# Shaping a nanobody against a Nitrospira HPt domain

The target is an HPt domain-containing protein from Nitrospira, and the sequence shown may be just one domain of it.

Target sequence: MQTPPPASSDRVLVRIERDFESIVPGFLANRKKDLHTLHRALAEKDFRTIQLLGHRMKGDGGGYGFDRISEIGGVMELAAQRQDYAASEQHIKQLEHFLACVHIEYV

The binder is a nanobody, numbered sequentially along its chain rather than by an antibody scheme.

Starting nanobody: EVQLVESGGGLVQTGGSLRLSCTASGSIFSFNLVGWYRQVPGTQYELVAGIFSSGSTVYEDSVKGRFTISRDNAKNTLYLQMNSLKPEDTGMYYCAGINRRRKTKSWGQGTQVTVSS

Modelled complex:
């Protein structure tokens, strides 16, 4: 028995302008640090921290060209505002999946 | 269309400082990202420092701790404070802004920065 992770084997392709090549790795590394903070915050039911990080990701992602990060950040912020543990957990998992599967094509 | 005009470049000794300015003809908040680029020889520009509409900032690794980007909303002006300059910082610096909704990128004409040994 075991099929994990079957869906996570797919890449998520993101096309980024080449002039961002020097900063995108740092941006993604910071989102991985945020993921660690989000897991801790969820375990502690610290919805304020989840809301703040969601809000920041909502604002920043699109500027880099990561529309998916902005989308996840927006729904994460809303879930945390209403203190919805299950929705917050779902959106944190969505971020985790995206960061694990993202592949950058510099164009 | 928003026009961008750079100033503040010049010749400076190693270890010195310069402050670049970029003035926009319209609101700099219309950009998802506005920042300073320098041209890598050949065909590409790399973002040196940027500020997003959210206020978040980003820096190329080689300039972190030495360069500071800021904006003055009342003057529609973007600044790059460059401290501890090195000869490898020499280049043409461009102010540029990206509006992803309009799918446009606006560029200034550039200002030369030269750092002597």
């Amino acid at each position: 028995m075991q099929t994990p992770p079957p869906a996570s084997s797919d890449r998520v392709l993101v096309r980024i302008e080449r002039d961002f090549e020097s900063i995108v790795p740092g941006f993604l590394a910071n989102r991985k640090k945020d993921l660690h903070t989000l897991h801790r915050a969820l375990a502690e039911k610290d919805f304020r921290t989840i809301q703040l990080l969601g809000h920041r990701m909502k604002g920043d992602g699109g500027g880099y060209g990561f529309d998916r990060i902005s989308e996840i950040g927006g729904v994460m912020e809303l879930a945390a505002q209403r203190q919805d543990y299950a929705a917050s957990e779902q959106h944190i998992k969505q971020l985790e999946h995206f960061l694990a599967c993202v592949h950058i094509e510099y164009v | 269309e928003v026009q961008l005009v750079e100033s503040g470049g010049g010749l400076v000794q190693t270890g010195g400082s310069l402050r670049l300015s970029c003035t926009a003809s319209g609101s700099i908040f219309s950009f998802n990202l506005v920042g300073w680029y320098r041209q890598v020889p050949g065909t590409q520009y790399e973002l040196v420092a940027g500020i997003f509409s959210s206020g978040s900032t980003v820096y190329e690794d080689s300039v972190k701790g030495r360069f500071t980007i800021s904006r003055d909303n009342a003057k529609n002006t973007l600044y790059l404070q460059m401290n501890s300059l090195k000869p490898e910082d020499t280049g043409m610096y461009y102010c540029a802004g990206i509006n992803r909704r309009r799918k446009t990128k606006s560029w200034g004409q550039g200002t030369q920065v030269t750092v002597s040994s």

The target site is largely helical, taking in Asp19, Phe20, Arg56, Gly59, Asp60, Gly62, Gly63 and Tyr64, with Glu17, Ile23 and Gly65 in loops. All structures and outcomes here are computed predictions, not laboratory measurements. Each step mutates the best design so far, the incumbent, and is judged against it. The starting design has no reliable predicted placement on the target.

## The CDR3 lysines

Step 1 puts histidine in place of the binder's Lys105, and the design ranks worse. Histidine is shorter and usually uncharged, but neither version docks convincingly, so contacts cannot explain the difference.

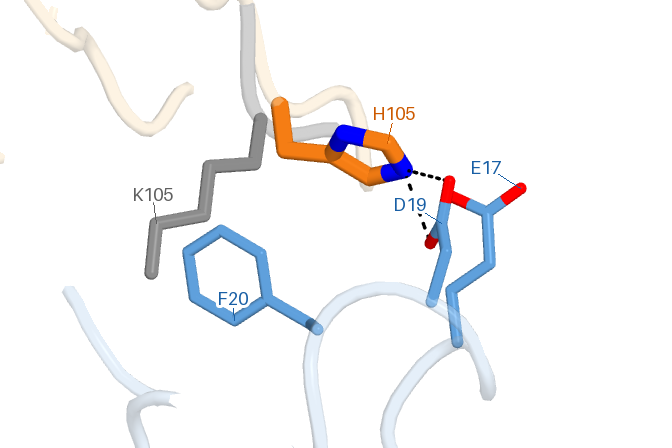
Histidine in place of Lys105 near target Glu17, Asp19 and Phe20, with the old binder laid onto the new pose, the old side chain gray, the new one orange and target residues blue. Only one of the repeated predictions is pictured each time, with dashes for its possible hydrogen bonds; the discussion ignores those that don't recur across predictions.

Step 2, arginine in place of Lys103, ranks about the same. The charge is conserved and the arginine finds no consistent partner on the target. The starting design remains the incumbent.

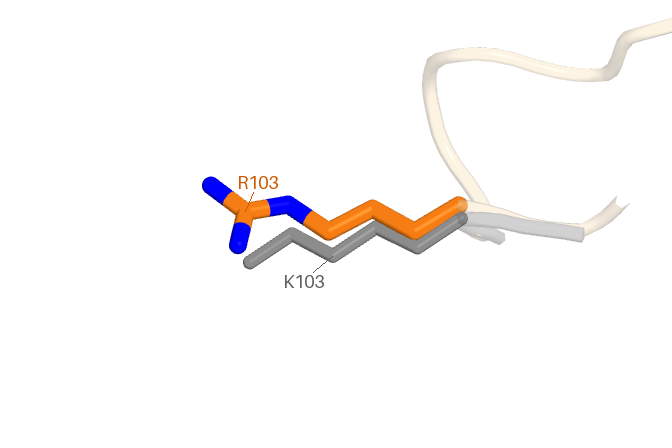
Arginine in place of Lys103, with the old binder laid onto the new pose and no target residue near enough to draw.

## Position 33 and the neighboring loops

With serine in place of Leu33 in CDR1 and leucine in place of Ser54 in CDR2, step 3 comes out behind in the prediction. One position loses a nonpolar side chain and the other gains one, but without a dependable pose the cause is unclear.

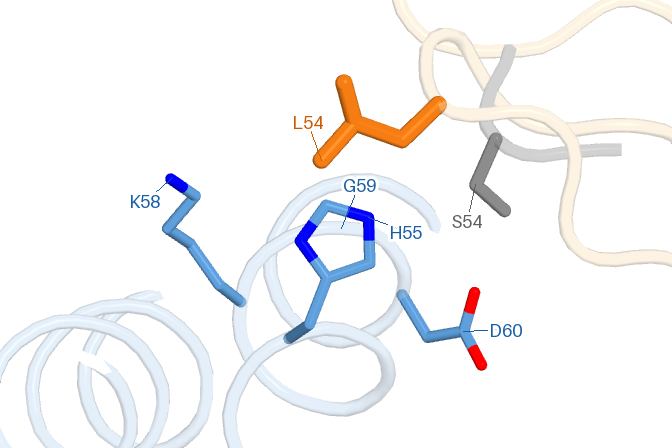
Leucine in place of Ser54, with target His55, Lys58, Gly59 and Asp60.

Step 4 combines methionine in place of Leu33 with arginine in place of Lys105, and the modelled interaction gets stronger. The previously unplaced binder now rests Met33 against target Phe20 and forms a salt bridge from Arg105 to target Asp19. Flexible methionine can mold itself to an aromatic ring, while arginine's flat, charged tip pairs well with a carboxylate. Neither mutation is tested alone, so the credit belongs to the pair, and both enter the incumbent.

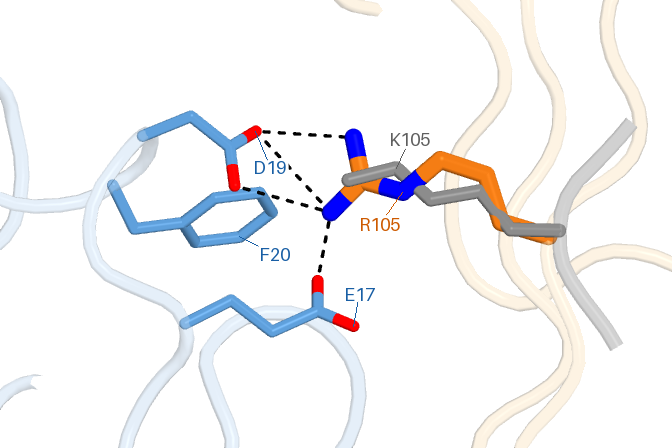
Arginine in place of Lys105, with target Glu17, Asp19 and Phe20.

## Contacts with Phe20 and Gly59

Threonine in place of Ser53 and leucine in place of Ile98 leave the ranking essentially level in step 5. Threonine only grazes target Gly59, as serine does, and leucine takes over isoleucine's packing against target Phe20. These conservative exchanges preserve the contacts, and the incumbent stays.

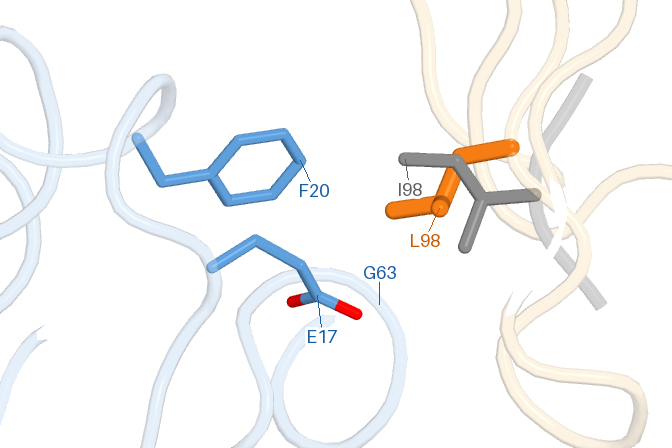
Leucine in place of Ile98, with target Glu17, Phe20 and Gly63.

Step 6, with asparagine in place of Ser54 and tryptophan in place of Ile98, is expected to reduce affinity. In the incumbent, Ser54 lies against target Gly59 and hydrogen-bonds to Asp60, while Ile98 meets Phe20. The variant has no reliable pose. Both replacements are larger, so crowding at either position is plausible.

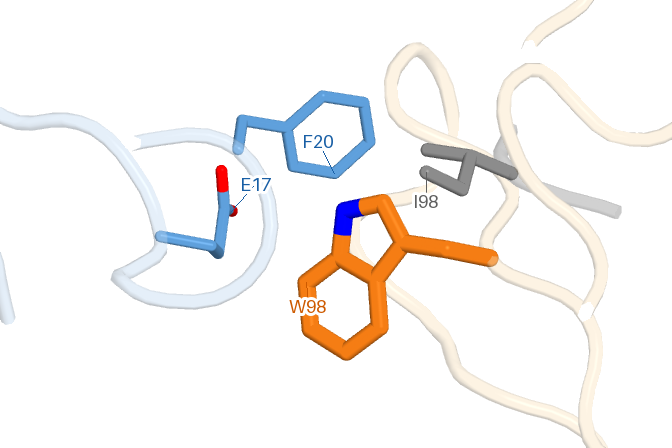
Tryptophan in place of Ile98, with target Glu17 and Phe20.

## Opposite Asp19

Tyrosine in place of Arg105 makes step 7 rank far worse. The salt bridge to target Asp19 disappears along with any well-defined placement. Tyrosine can donate a hydrogen bond but offers no positive charge, and this single mutation suggests that the ion pair helps anchor the binder. Charge may not be everything, since the poorly placed starting design has lysine here, though it also lacks Met33.

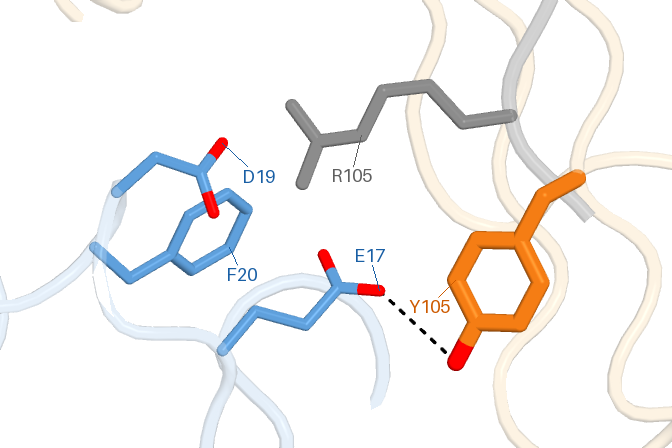
Tyrosine in place of Arg105, with target Glu17, Asp19 and Phe20.

Step 8 introduces glutamine in place of Asn32 and glutamate in place of Arg105, and it falls far behind in the prediction. The model no longer settles on a binding mode. Asn32 in the incumbent only brushes target Gly63, whereas glutamate at 105 would face Asp19 with a like charge. The reversal is the likelier cause, although the glutamine may contribute.

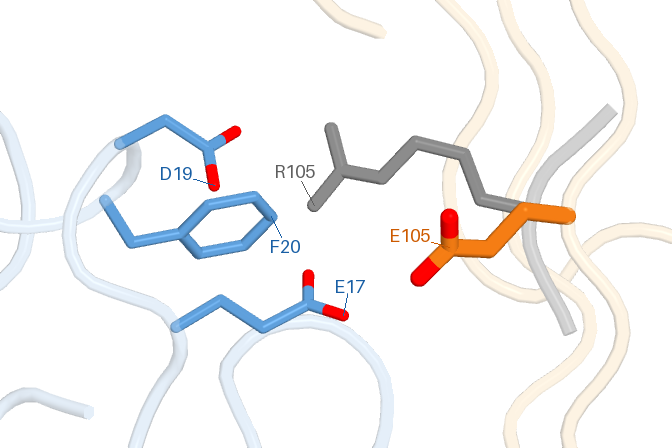
Glutamate in place of Arg105, with the variant laid onto the earlier design's pose beside target Glu17, Asp19 and Phe20.

## The glycine-rich surface and its flanks

In step 9, leucine in place of Phe52 and phenylalanine in place of Arg100 make the modelled interaction much weaker. The incumbent's Phe52 covers target Gly63 and Tyr64. Its Arg100 hydrogen-bonds to the backbone of Gly62 and Gly63 and leans on Gly65. Glycines leave the backbone accessible to hydrogen-bond donors, which a phenylalanine side chain lacks, and leucine offers less flat surface than a ring. Either change could explain why the variant has no dependable pose.

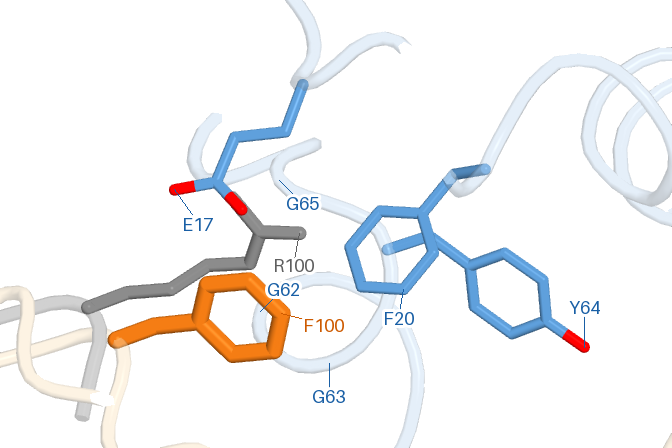
Phenylalanine in place of Arg100, with target Glu17, Phe20 and Gly62 through Gly65.

Step 10 puts tryptophan in place of Val58 and leucine in place of Arg100, and it ranks far worse, with no convincing placement. Leucine cannot supply arginine's hydrogen bonds either. Tryptophan may also be too bulky where valine meets target Ile23, so the effects cannot be separated.

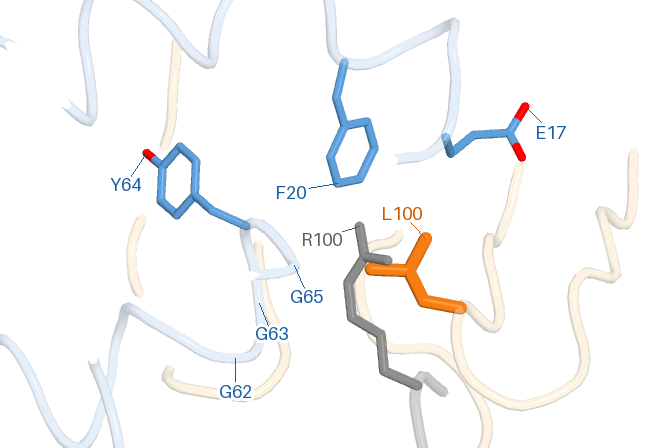
Leucine in place of Arg100, with target Glu17, Phe20 and Gly62 through Gly65.

## CDR2 along the helix

Leucine in place of Ser53 brings step 11 out ahead in the prediction. Serine hardly reaches target Gly59, but leucine packs against it, and the binder's Phe52 gains contact with Asp60. A glycine leaves an open patch on a helix, and leucine seems long enough to cover this one where serine and threonine fall short. Leu53 joins the incumbent.

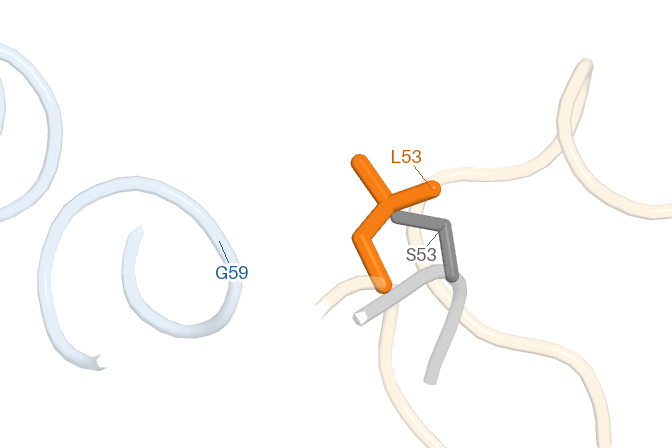
Leucine in place of Ser53, with target Gly59.

Step 12, methionine in place of Phe52 with serine in place of Arg105, is expected to reduce affinity sharply. It gives up a ring lying across target Asp60, Gly63 and Tyr64, together with an arginine that in this incumbent pairs with both Glu17 and Asp19. The pose becomes uncertain. Given step 7, losing the arginine may be enough, so this says little about methionine itself.

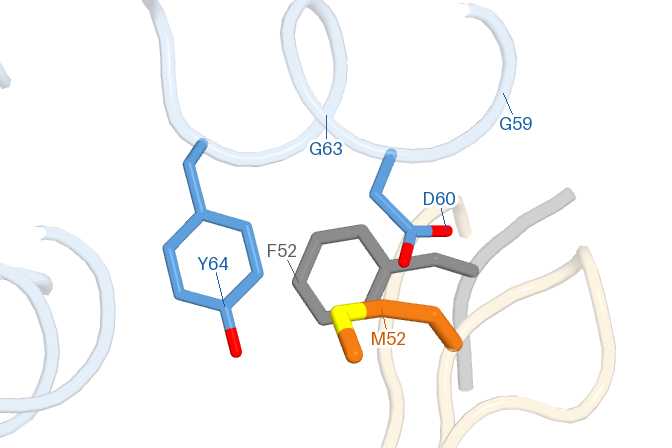
Methionine in place of Phe52, with target Gly59, Asp60, Gly63 and Tyr64.

With proline in place of Val58, step 13 ranks worse. Valine only skims target Ile23 and Tyr64, whereas proline sits snugly against Ile23. The binder also adds packing from Leu47 to Phe20 and from Phe52 to Ile23, and a hydrogen bond from the Ser54 backbone to Asp60. These gains do not explain the setback, and the incumbent keeps its valine.

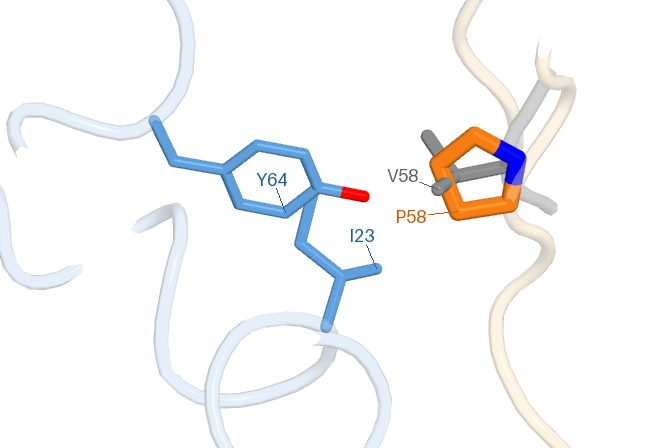
Proline in place of Val58, with target Ile23 and Tyr64.

Glycine in place of Ser54 makes the modelled interaction weaker in step 14. Serine packs against target Arg56 and Gly59 and hydrogen-bonds to Asp60, while glycine instead forms a main-chain hydrogen bond with the backbone of Gly59. Phe52 reaches target Phe20, but Leu53 slips off Gly59. In this setting, the new contacts apparently fail to repay those lost.

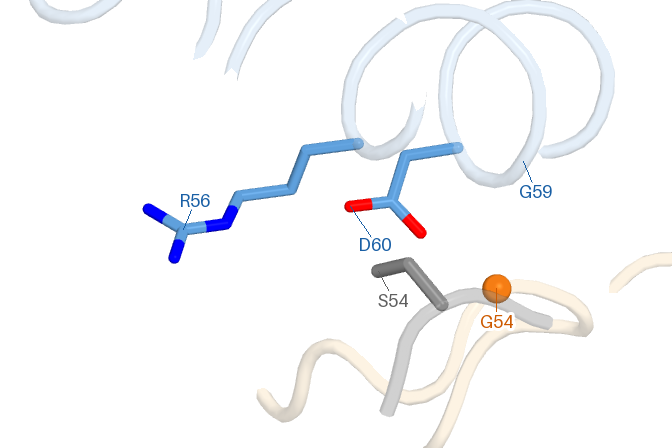
Glycine in place of Ser54, with target Arg56, Gly59 and Asp60.

## CDR1 and CDR3 beside Gly62

Step 15 pairs histidine in place of Asn32 with asparagine in place of Arg100, and it comes out behind in the prediction. Histidine extends its position's contact from target Gly62 to Gly63. Asparagine keeps the hydrogen bonds to those glycines' backbone, but loses arginine's packing on Gly62 and its salt bridge to Glu17. Arg105 picks up packing against Glu17, while Phe52 leaves Asp60 and Leu53 leaves Gly59. A neutral donor thus seems to do only part of arginine's job, though the histidine may share responsibility.

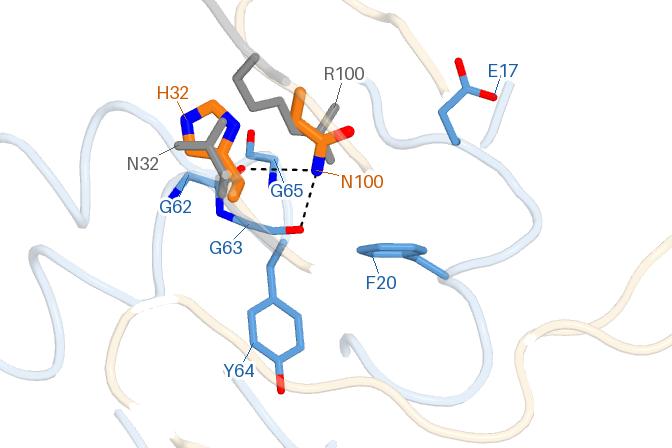
Asparagine in place of Arg100 and histidine in place of Asn32, with target Glu17, Phe20 and Gly62 through Gly65.

## CDR2 between Asp60 and Ile23

Step 16 combines glycine in place of Ser54 with proline in place of Val58, and it ranks far better. Gly54 trades serine's side-chain contacts for backbone hydrogen bonds to both target Gly59 and Asp60, and this time Leu53 stays on Gly59. Pro58 firms up the contact with Ile23, Leu47 gains Phe20, and Phe52 gains Phe20 and Ile23. The binder's Ser56 loses its side-chain hydrogen bond to Asp60, but its backbone makes one.

Each mutation ranks worse alone, so the benefit depends on the combination. Glycine may let the loop turn close to the helix while proline steadies the strand that follows. Both are retained.

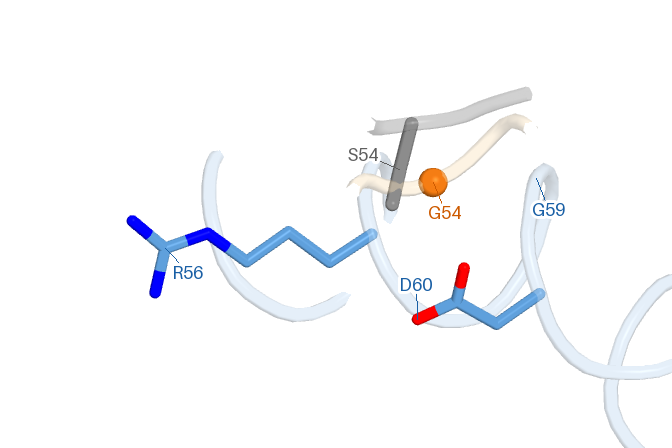
Glycine in place of Ser54, with target Arg56, Gly59 and Asp60.

## What this target asks of a binder

The best design overall comes from step 16 and carries Met33, Leu53, Gly54, Pro58 and Arg105. It ranks far better than the start, with a confidently predicted interface.

Final nanobody: EVQLVESGGGLVQTGGSLRLSCTASGSIFSFNMVGWYRQVPGTQYELVAGIFLGGSTPYEDSVKGRFTISRDNAKNTLYLQMNSLKPEDTGMYYCAGINRRRKTRSWGQGTQVTVSS

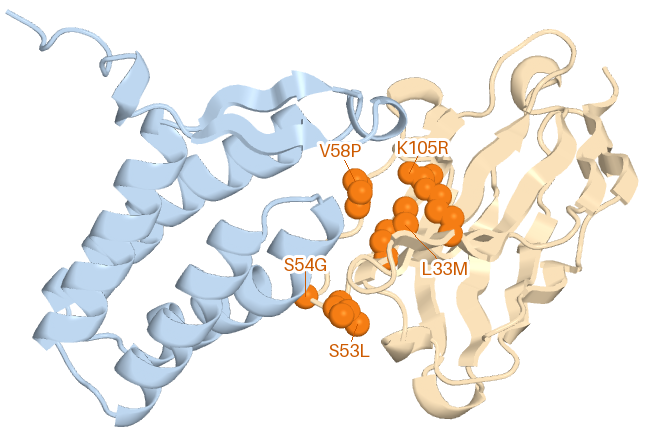
The whole final complex, with the target pale blue, the binder pale orange and side chains that differ from the start as orange spheres.

The predictions favor nonpolar cover for target Phe20 and Ile23, supplied by the binder's Met33, Leu47, Phe52, Pro58 and Ile98. Aromatic Phe52 also spans Asp60, Gly63 and Tyr64. Along the helix they favor leucine at 53 over target Gly59, and glycine at 54 provided proline occupies 58. The backbone of binder residues 54 to 56 then hydrogen-bonds to Asp60, while Ser56 also bonds to Tyr64.

At the acidic edge, the predictions favor arginine at 105 for target Asp19, which framework Tyr37 also hydrogen-bonds, and arginine at 100 for Glu17 and the backbone of Gly62 and Gly63. They disfavor neutral or acidic replacements at 105, and either Gly54 or Pro58 without the other. Replacing Phe52 or Arg100, enlarging position 54, or putting tryptophan at 58 or 98 also looks best avoided, though that evidence comes only from paired mutations.